Biochemist: A tryptophan stands out at the start of a helix in our target, a bacterial four helix bundle protein. How does the nanobody meet it?

Target sequence: METQIKEKIDKHVLIKRTKDFAHRCVKLCKALPEDWLGRHVRSQLMRCATSVAANYRAACISQTKPSFISKLGIVVEEADEACYWIEFIADEQLLTEHQCSGILHEAKELTSIFAASQKTARSNNKK

Starting nanobody: EVQLVESGGRLVRTGGSLRLSCAASGSTSSIALMGWFRQAPGKEREVVAHISLSNGSTWHADFVKGRFTISRDNAKNTVYLQMNSLKPEDTAVYYCVAKLRRGRQDYWGQGTQVTVSS

Backbone model:
């Protein structure tokens, strides 16, 4: 009972957290320059960041463990791609490192959380 | 103040290979990033690949991943696009672009035509 309640609370918290992450990426993208590179990066980051939130929400309503594991794989890949684009923004000085550091830390944390969740789900599915 | 000259575009058969070159001249030390765009007839220009001149990092669009490779020759201020496993859908004018480290100015080459016959 405690484990099931904690897992339900953790999923609810992560649904909100991934949604908030996507909104923070919107704010970062609004600051990008309006040239070809800024538009390119905005398009790529918005796609993967919103995909993180949407696919995690979908994973939480999966009716089978294999479906949940599969959707988590997508979430991990999209979260890692978000890390790439946020690092690119800072590396190419499209925005300052100060503007990127907080959201980059969050992207890396989310990637780690979802990778660990997938590993755990794979272990439990075998039992 | 930067001039870009593309070369290498020609007619090739499906499955063939081609290497495009973009030579930069002028104030080349101010270039932060170079890349390739393409524009097919009646389509919008799209980013194909880019390379950072500061750290060598590369990016390739999904529609060319595994088939095209961007690279540079530091000694000649030249970037290349190696194009393998060409498809008719790759037919386009290919443009070289340079982004300066400072400012919002972009520099574009005149384009080079790549045609892939079936």
């Amino acid at each position: 009972m405690e484990t099931q309640i904690k897992e339900k609370i953790d999923k609810h918290v992560l649904i909100k957290r991934t949604k908030d992450f996507a909104h923070r990426c919107v704010k970062l993208c609004k600051a990008l320059p309006e040239d070809w590179l800024g538009r390119h990066v905005r398009s790529q980051l918005m796609r993967c960041a919103t995909s993180v939130a949407a696919n995690y929400r979908a994973a939480c309503i999966s009716q089978t463990k294999p479906s949940f594991i599969s959707k988590l794989g997508i979430v991990v890949e999209e979260a890692d791609e978000a890390c790439y684009w946020i690092e690119f923004i800072a590396d190419e000085q499209l925005l300052t490192e100060h503007q990127c550091s907080g959201i980059l830390h969050e992207a890396k944390e989310l990637t780690s959380i979802f990778a660990a969740s997938q590993k755990t789900a794979r272990s439990n599915n075998k039992k | 103040e930067v001039q870009l000259v593309e070369s290498g575009g020609r007619l090739v058969r499906t499955g063939g290979s081609l290497r495009l070159s973009c030579a930069a001249s002028g104030s080349t030390s101010s270039i932060a990033l170079m890349g390739w765009f393409r524009q097919a007839p009646g389509k919008e220009r799209e980013v194909v690949a880019h390379i950072s001149l500061s750290n060598g990092s590369t990016w390739h669009a999904d529609f060319v991943k595994g088939r095209f490779t961007i690279s540079r020759d530091n000694a000649k201020n030249t970037v290349y696009l190696q194009m393998n496993s060409l498809k008719p859908e790759d037919t386009a004018v290919y443009y070289c672009v340079a982004k300066l480290r400072r400012g919002r100015q972009d520099y574009w080459g005149q384009g080079t035509q790549v045609t892939v016959s079936s």

Structural biologist: That is the target's Trp36, surrounded by the binder's Leu33, Phe37, Val47, Val97 and Asp106. Numbering runs sequentially along each chain, with no antibody scheme. Every structure and binding outcome we discuss is computed rather than measured. Each variant is compared with the baseline, the best design so far.

Biochemist: What does arginine 104 to glutamate do in the binder's CDR3?

Structural biologist: Predicted binding is about the same, so the baseline stays. Arg104 rests against target Pro33, whereas Glu104 only grazes target Asp35. Small gains elsewhere, including a hydrogen bond from binder Asp106 to the target's Trp36 backbone, may offset the lost packing.

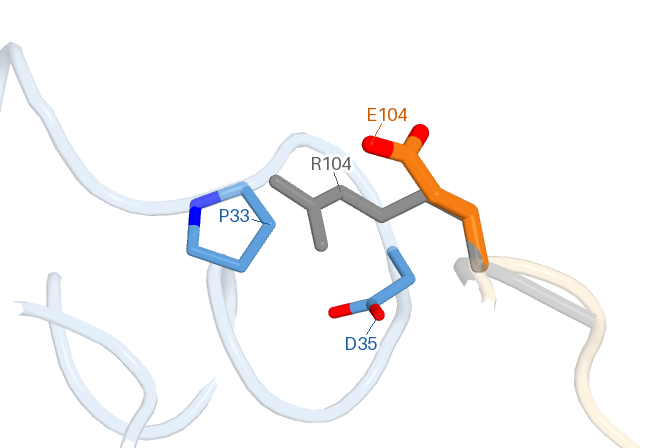
Arginine 104 to glutamate near target Pro33 and Asp35, with the old side chain gray, the new one orange and target residues blue. Only one of the repeated predictions is pictured each time, with dashes for its possible hydrogen bonds; the text goes by what most predictions agree on, which may be fewer bonds.

Biochemist: And serine 52 to asparagine, in CDR2?

Structural biologist: That variant is predicted to bind far worse. Ser52 hydrogen-bonds to target Glu92, and with asparagine there is no reliable model of the complex. Both are polar, so the bond may depend on serine's short reach.

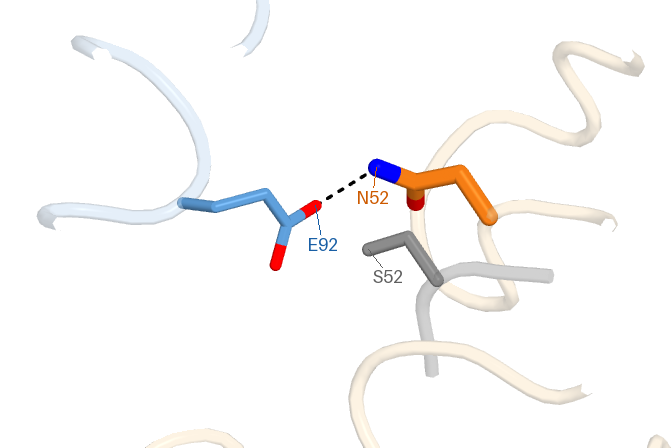
Serine 52 to asparagine, beside target Glu92.

Biochemist: What about tryptophan 59 to serine, also in CDR2?

Structural biologist: Much weaker binding is predicted. Trp59 lies against the target's His40, Tyr84 and Trp85, an aromatic patch spanning two helices. The serine variant cannot be placed with confidence, plausibly because so small a residue leaves that patch uncovered.

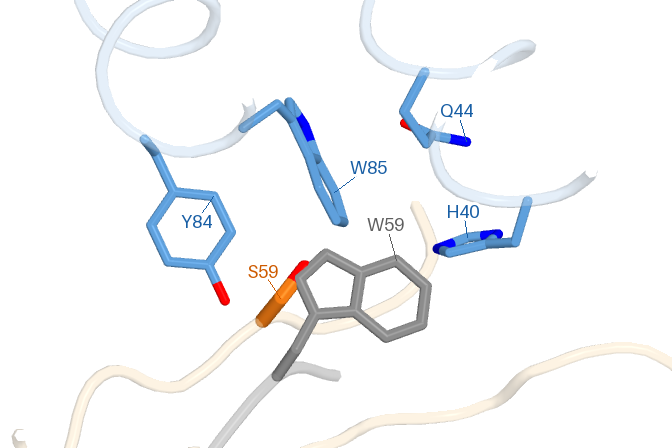
Tryptophan 59 to serine, with target His40, Gln44, Tyr84 and Trp85.

Biochemist: How does aspartate 106 to proline fare in CDR3?

Structural biologist: It is predicted to bind worse. Asp106 sits near the like charge of target Asp35, but also touches and hydrogen-bonds to target Trp36. With proline, the binding mode becomes uncertain. Losing that bond or constraining the backbone may cost more than removing the repulsion saves.

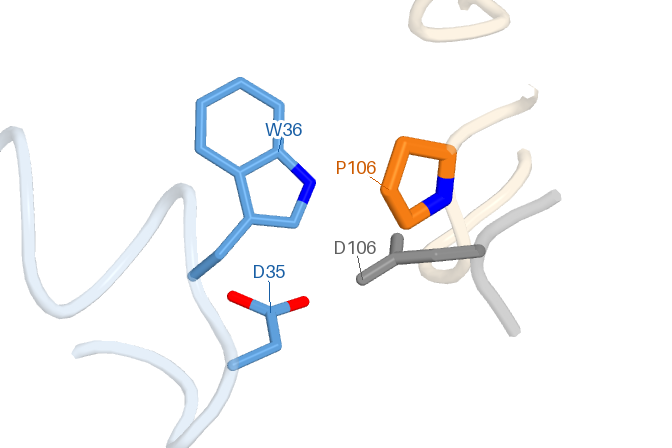
Aspartate 106 to proline, near target Asp35 and Trp36.

Biochemist: And tryptophan 59 to asparagine?

Structural biologist: This is predicted to bind far more weakly, and no dependable arrangement emerges. Like serine, asparagine probably cannot replace a broad ring against the target's His40, Tyr84 and Trp85.

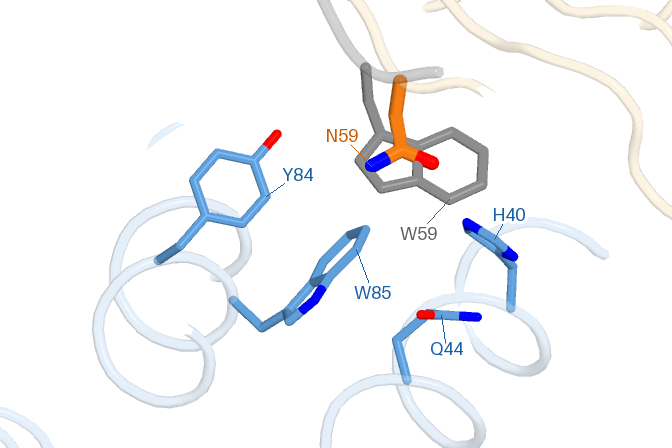
Tryptophan 59 to asparagine, with target His40, Gln44, Tyr84 and Trp85.

Biochemist: What happens with asparagine 55 to arginine, in CDR2?

Structural biologist: It is predicted to bind far more tightly and becomes the baseline. Asn55 hardly reaches target Asp91, while the longer, positive arginine lies against it and forms a salt bridge, the likely source of the gain. Contacts also shift around target Trp36, which gains a hydrogen bond with the binder's Ala98 backbone but loses its bond to Asp106 and its packing with Val47.

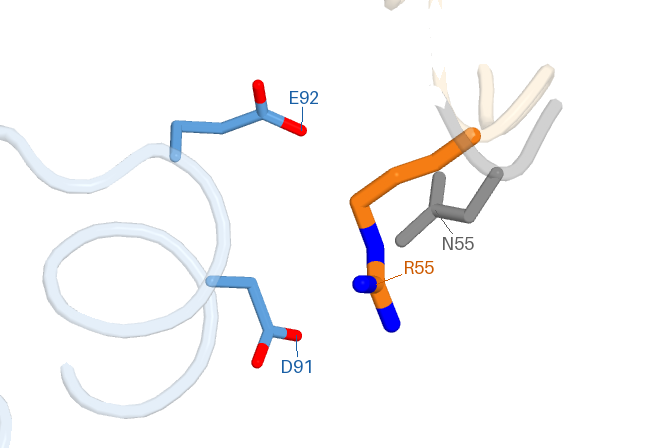
Asparagine 55 to arginine, beside target Asp91 and Glu92.

Biochemist: On that baseline, what about arginine 104 to phenylalanine?

Structural biologist: The prediction is essentially unchanged, and Arg104 stays. The ring leans on target Pro33 as arginine does. With glutamate also tolerated, this position seems to care little about charge.

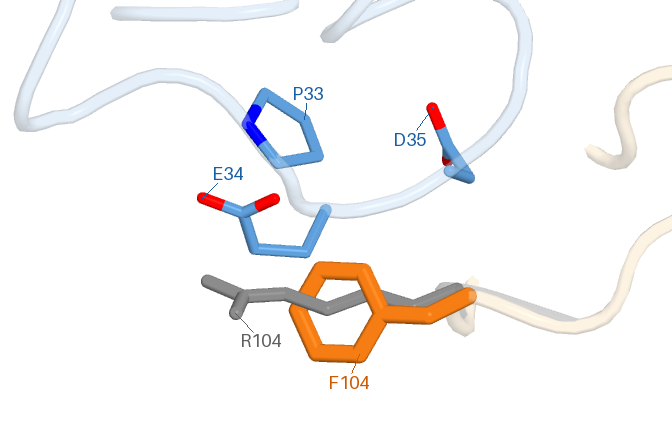
Arginine 104 to phenylalanine, near target Pro33, Glu34 and Asp35.

Biochemist: And histidine 50 to tyrosine, in CDR2?

Structural biologist: The variant is predicted to bind much worse. Tyrosine keeps histidine's hydrogen bond to target His40 and its contact with Phe88, and also reaches Trp36. However, binder Leu33, Val47 and Trp59 lose their packing against target Phe88, His40 and Tyr84, respectively. The larger ring may be wedging its neighbours away.

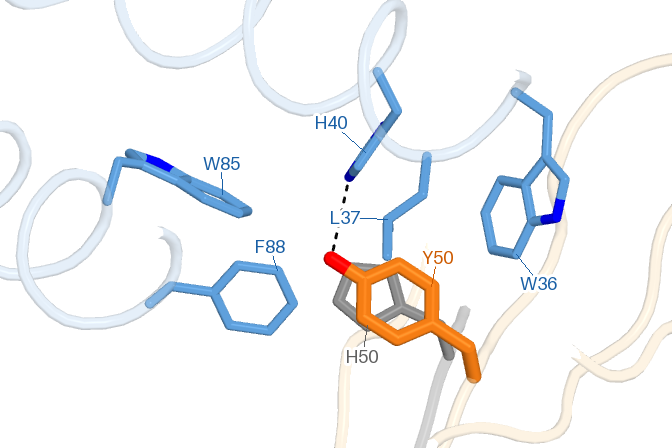
Histidine 50 to tyrosine, among target Trp36, Leu37, His40, Trp85 and Phe88.

Biochemist: What does valine 97 to lysine do, at the base of CDR3?

Structural biologist: Predicted binding is far weaker. Val97 gives target Trp36 a compact, nonpolar surface, and the lysine variant has no trustworthy placement. A long, charged side chain is probably hard to bury there.

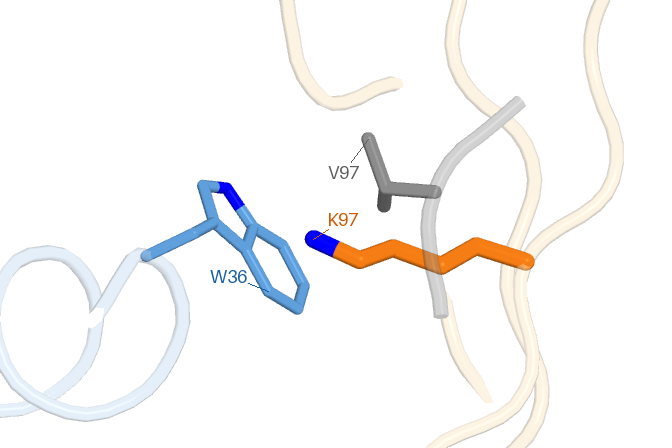
Valine 97 to lysine, next to target Trp36.

Biochemist: How about methionine 34 to valine, in CDR1?

Structural biologist: It is predicted to bind better, so Val34 joins Arg55 in the baseline. Met34 has no steady contact with the target, and valine only brushes Trp36, so direct contact explains little. Binder His50 now also packs against that tryptophan, suggesting an indirect effect on nearby side chains.

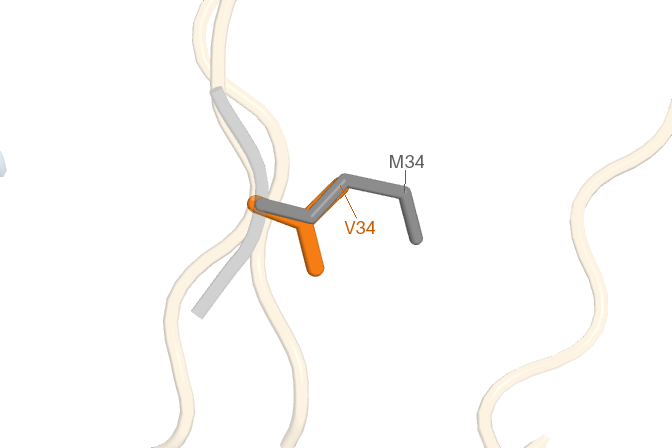
Methionine 34 to valine, with no target residue close enough to be drawn.

Biochemist: And its neighbour, glycine 35 to tryptophan?

Structural biologist: That is predicted to bind far worse. Gly35 lies just within reach of target Trp36, and the variant yields no convincing complex. A bulky ring may take up room that the target's own tryptophan needs.

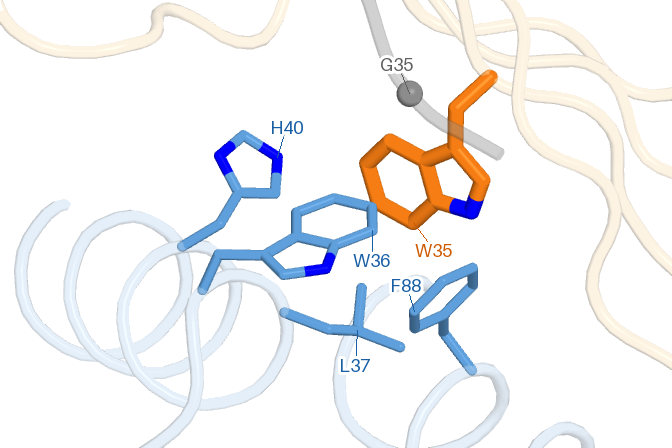
Glycine 35 to tryptophan, with target Trp36, Leu37, His40 and Phe88.

Biochemist: What about arginine 55 to histidine?

Structural biologist: It is predicted to bind much more weakly. Histidine still touches target Asp91 and hydrogen-bonds to its backbone, but the salt bridge is gone, as is the bond from binder Ala98 to target Trp36. Taken with asparagine, this suggests that a long, reliably positive side chain matters here, since histidine is mostly neutral.

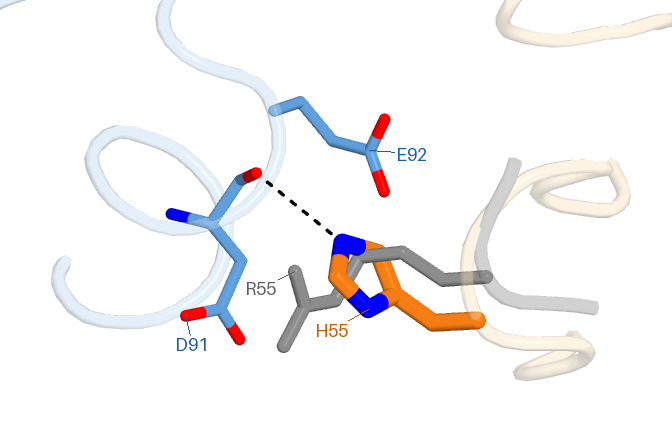
Arginine 55 to histidine, beside target Asp91 and Glu92.

Biochemist: How does lysine 99 to phenylalanine fare in CDR3?

Structural biologist: Far worse binding is predicted. Lys99 runs along the target's Asp35, Trp36 and Leu37 and forms a salt bridge with Asp35. The variant's contacts are too uncertain to read, but a rigid, uncharged ring cannot supply that bridge, which may explain the drop.

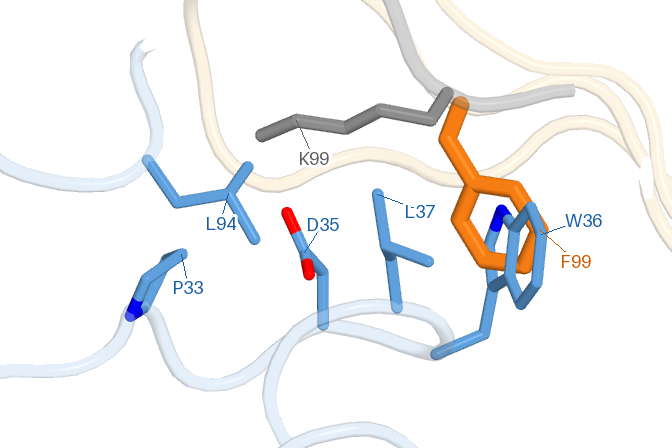
Lysine 99 to phenylalanine, with the variant overlaid on the earlier design's pose, near target Pro33, Asp35, Trp36, Leu37 and Leu94.

Biochemist: And threonine 58 to isoleucine, in CDR2?

Structural biologist: This one is predicted to bind more weakly. Either residue merely skims target Tyr84, and binder Ser57 even gains a hydrogen bond to target Glu92. The contacts do not explain the loss.

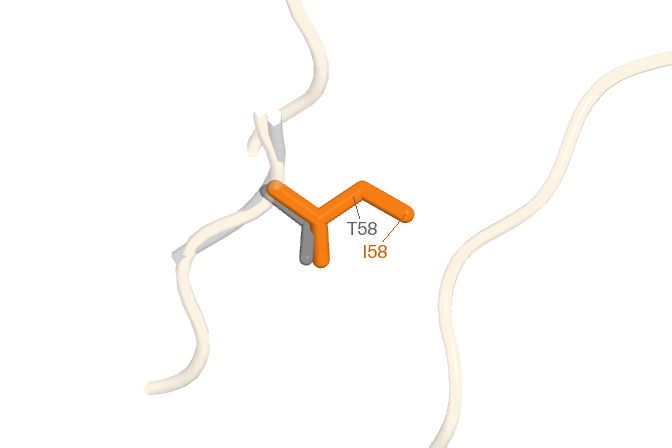
Threonine 58 to isoleucine, with no target residue near enough to be shown.

Biochemist: What does valine 34 to isoleucine do?

Structural biologist: Predicted binding holds about level, so Val34 remains. Both make only glancing contact with target Trp36. Both also branch close to the backbone, unlike methionine, and may support the local structure similarly.

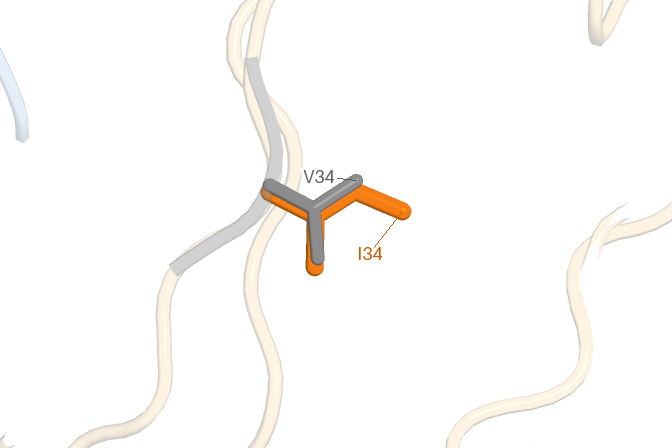
Valine 34 to isoleucine, with no target residue close enough to appear.

Biochemist: And leucine 33 to asparagine, in CDR1?

Structural biologist: It is predicted to bind more tightly and is carried forward. Leu33 rests against the target's Leu37, Phe88 and Glu92. Asparagine gives up Phe88, keeps Leu37, touches Trp36 and hydrogen-bonds to Glu92, whose carboxylate probably prefers an amide to a hydrocarbon. Binder His50 and Lys99 also pack more extensively, and the close like-charge pairing of binder Asp106 with target Asp35 disappears, so the benefit may be shared.

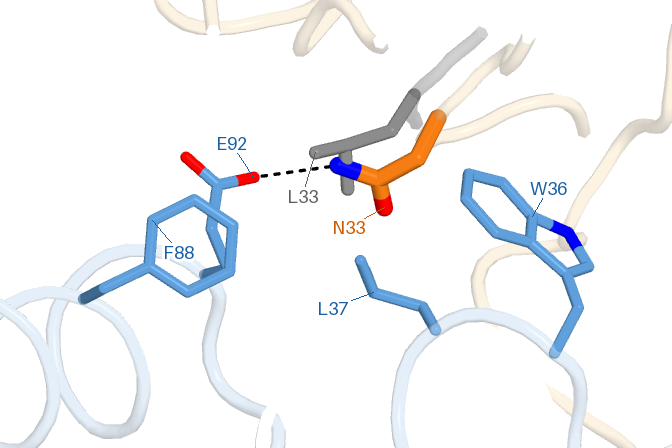
Leucine 33 to asparagine, among target Trp36, Leu37, Phe88 and Glu92.

Biochemist: What about histidine 50 to tryptophan?

Structural biologist: That substitution is predicted to make binding much worse. Tryptophan retains histidine's contacts, including the hydrogen bond to target His40, and adds target Trp85, while binder Val47 loses touch with His40. Those changes alone hardly explain so large a drop, but as with tyrosine, crowding is a reasonable inference.

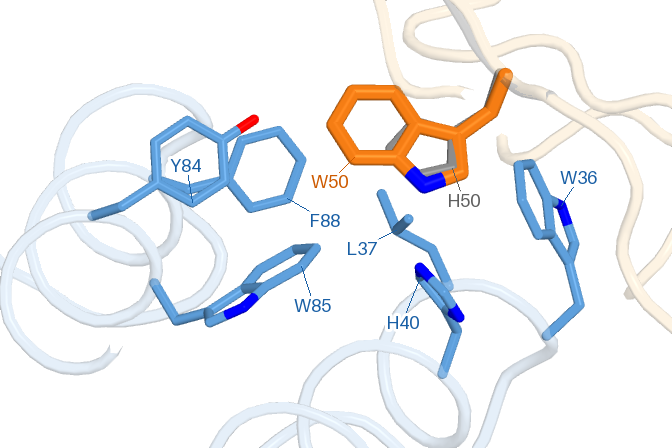
Histidine 50 to tryptophan, among target Trp36, Leu37, His40, Tyr84, Trp85 and Phe88.

Biochemist: Which design ranks highest overall?

Structural biologist: The one combining leucine 33 to asparagine, methionine 34 to valine and asparagine 55 to arginine. It is predicted to bind far better than the start, and its interface is modelled with confidence.

Its sequence: EVQLVESGGRLVRTGGSLRLSCAASGSTSSIANVGWFRQAPGKEREVVAHISLSRGSTWHADFVKGRFTISRDNAKNTVYLQMNSLKPEDTAVYYCVAKLRRGRQDYWGQGTQVTVSS

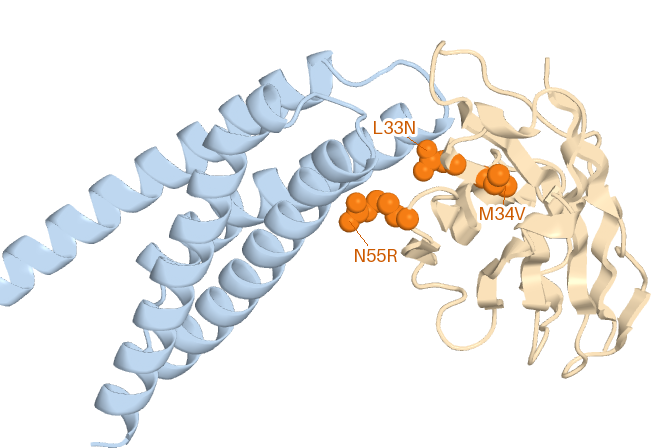
The whole final complex, with the target pale blue, the binder pale orange and the side chains that differ from the start as orange spheres.

Biochemist: So what does this target want from a binder?

Structural biologist: The predictions favor a snug enclosure for its Trp36, lined by binder residues including Phe37 and a nonpolar Val97, with Gly35 leaving room and valine or isoleucine at 34. Across the helices, they favor the broad ring of binder Trp59 on target His40, Tyr84 and Trp85, and the modest ring of binder His50 bonded to target His40.

Around that core, they favor partners for the target's acids: Arg55 for Asp91, Lys99 for Asp35, and the short hydrogen-bond donors Ser52 and Asn33 for Glu92. Binder Asp106 bonds to the target's Trp36 backbone and forms a salt bridge with its Arg39 in the final model, while position 104 appears tolerant.

In the binder, they argue against enlarging 35, 50 or 52, shrinking 59, placing a charge at 97, removing the positive charge at 55 or 99, and using proline at 106 or isoleucine at 58. As position 50 shows, a side chain that touches more of the target can still be predicted to weaken binding.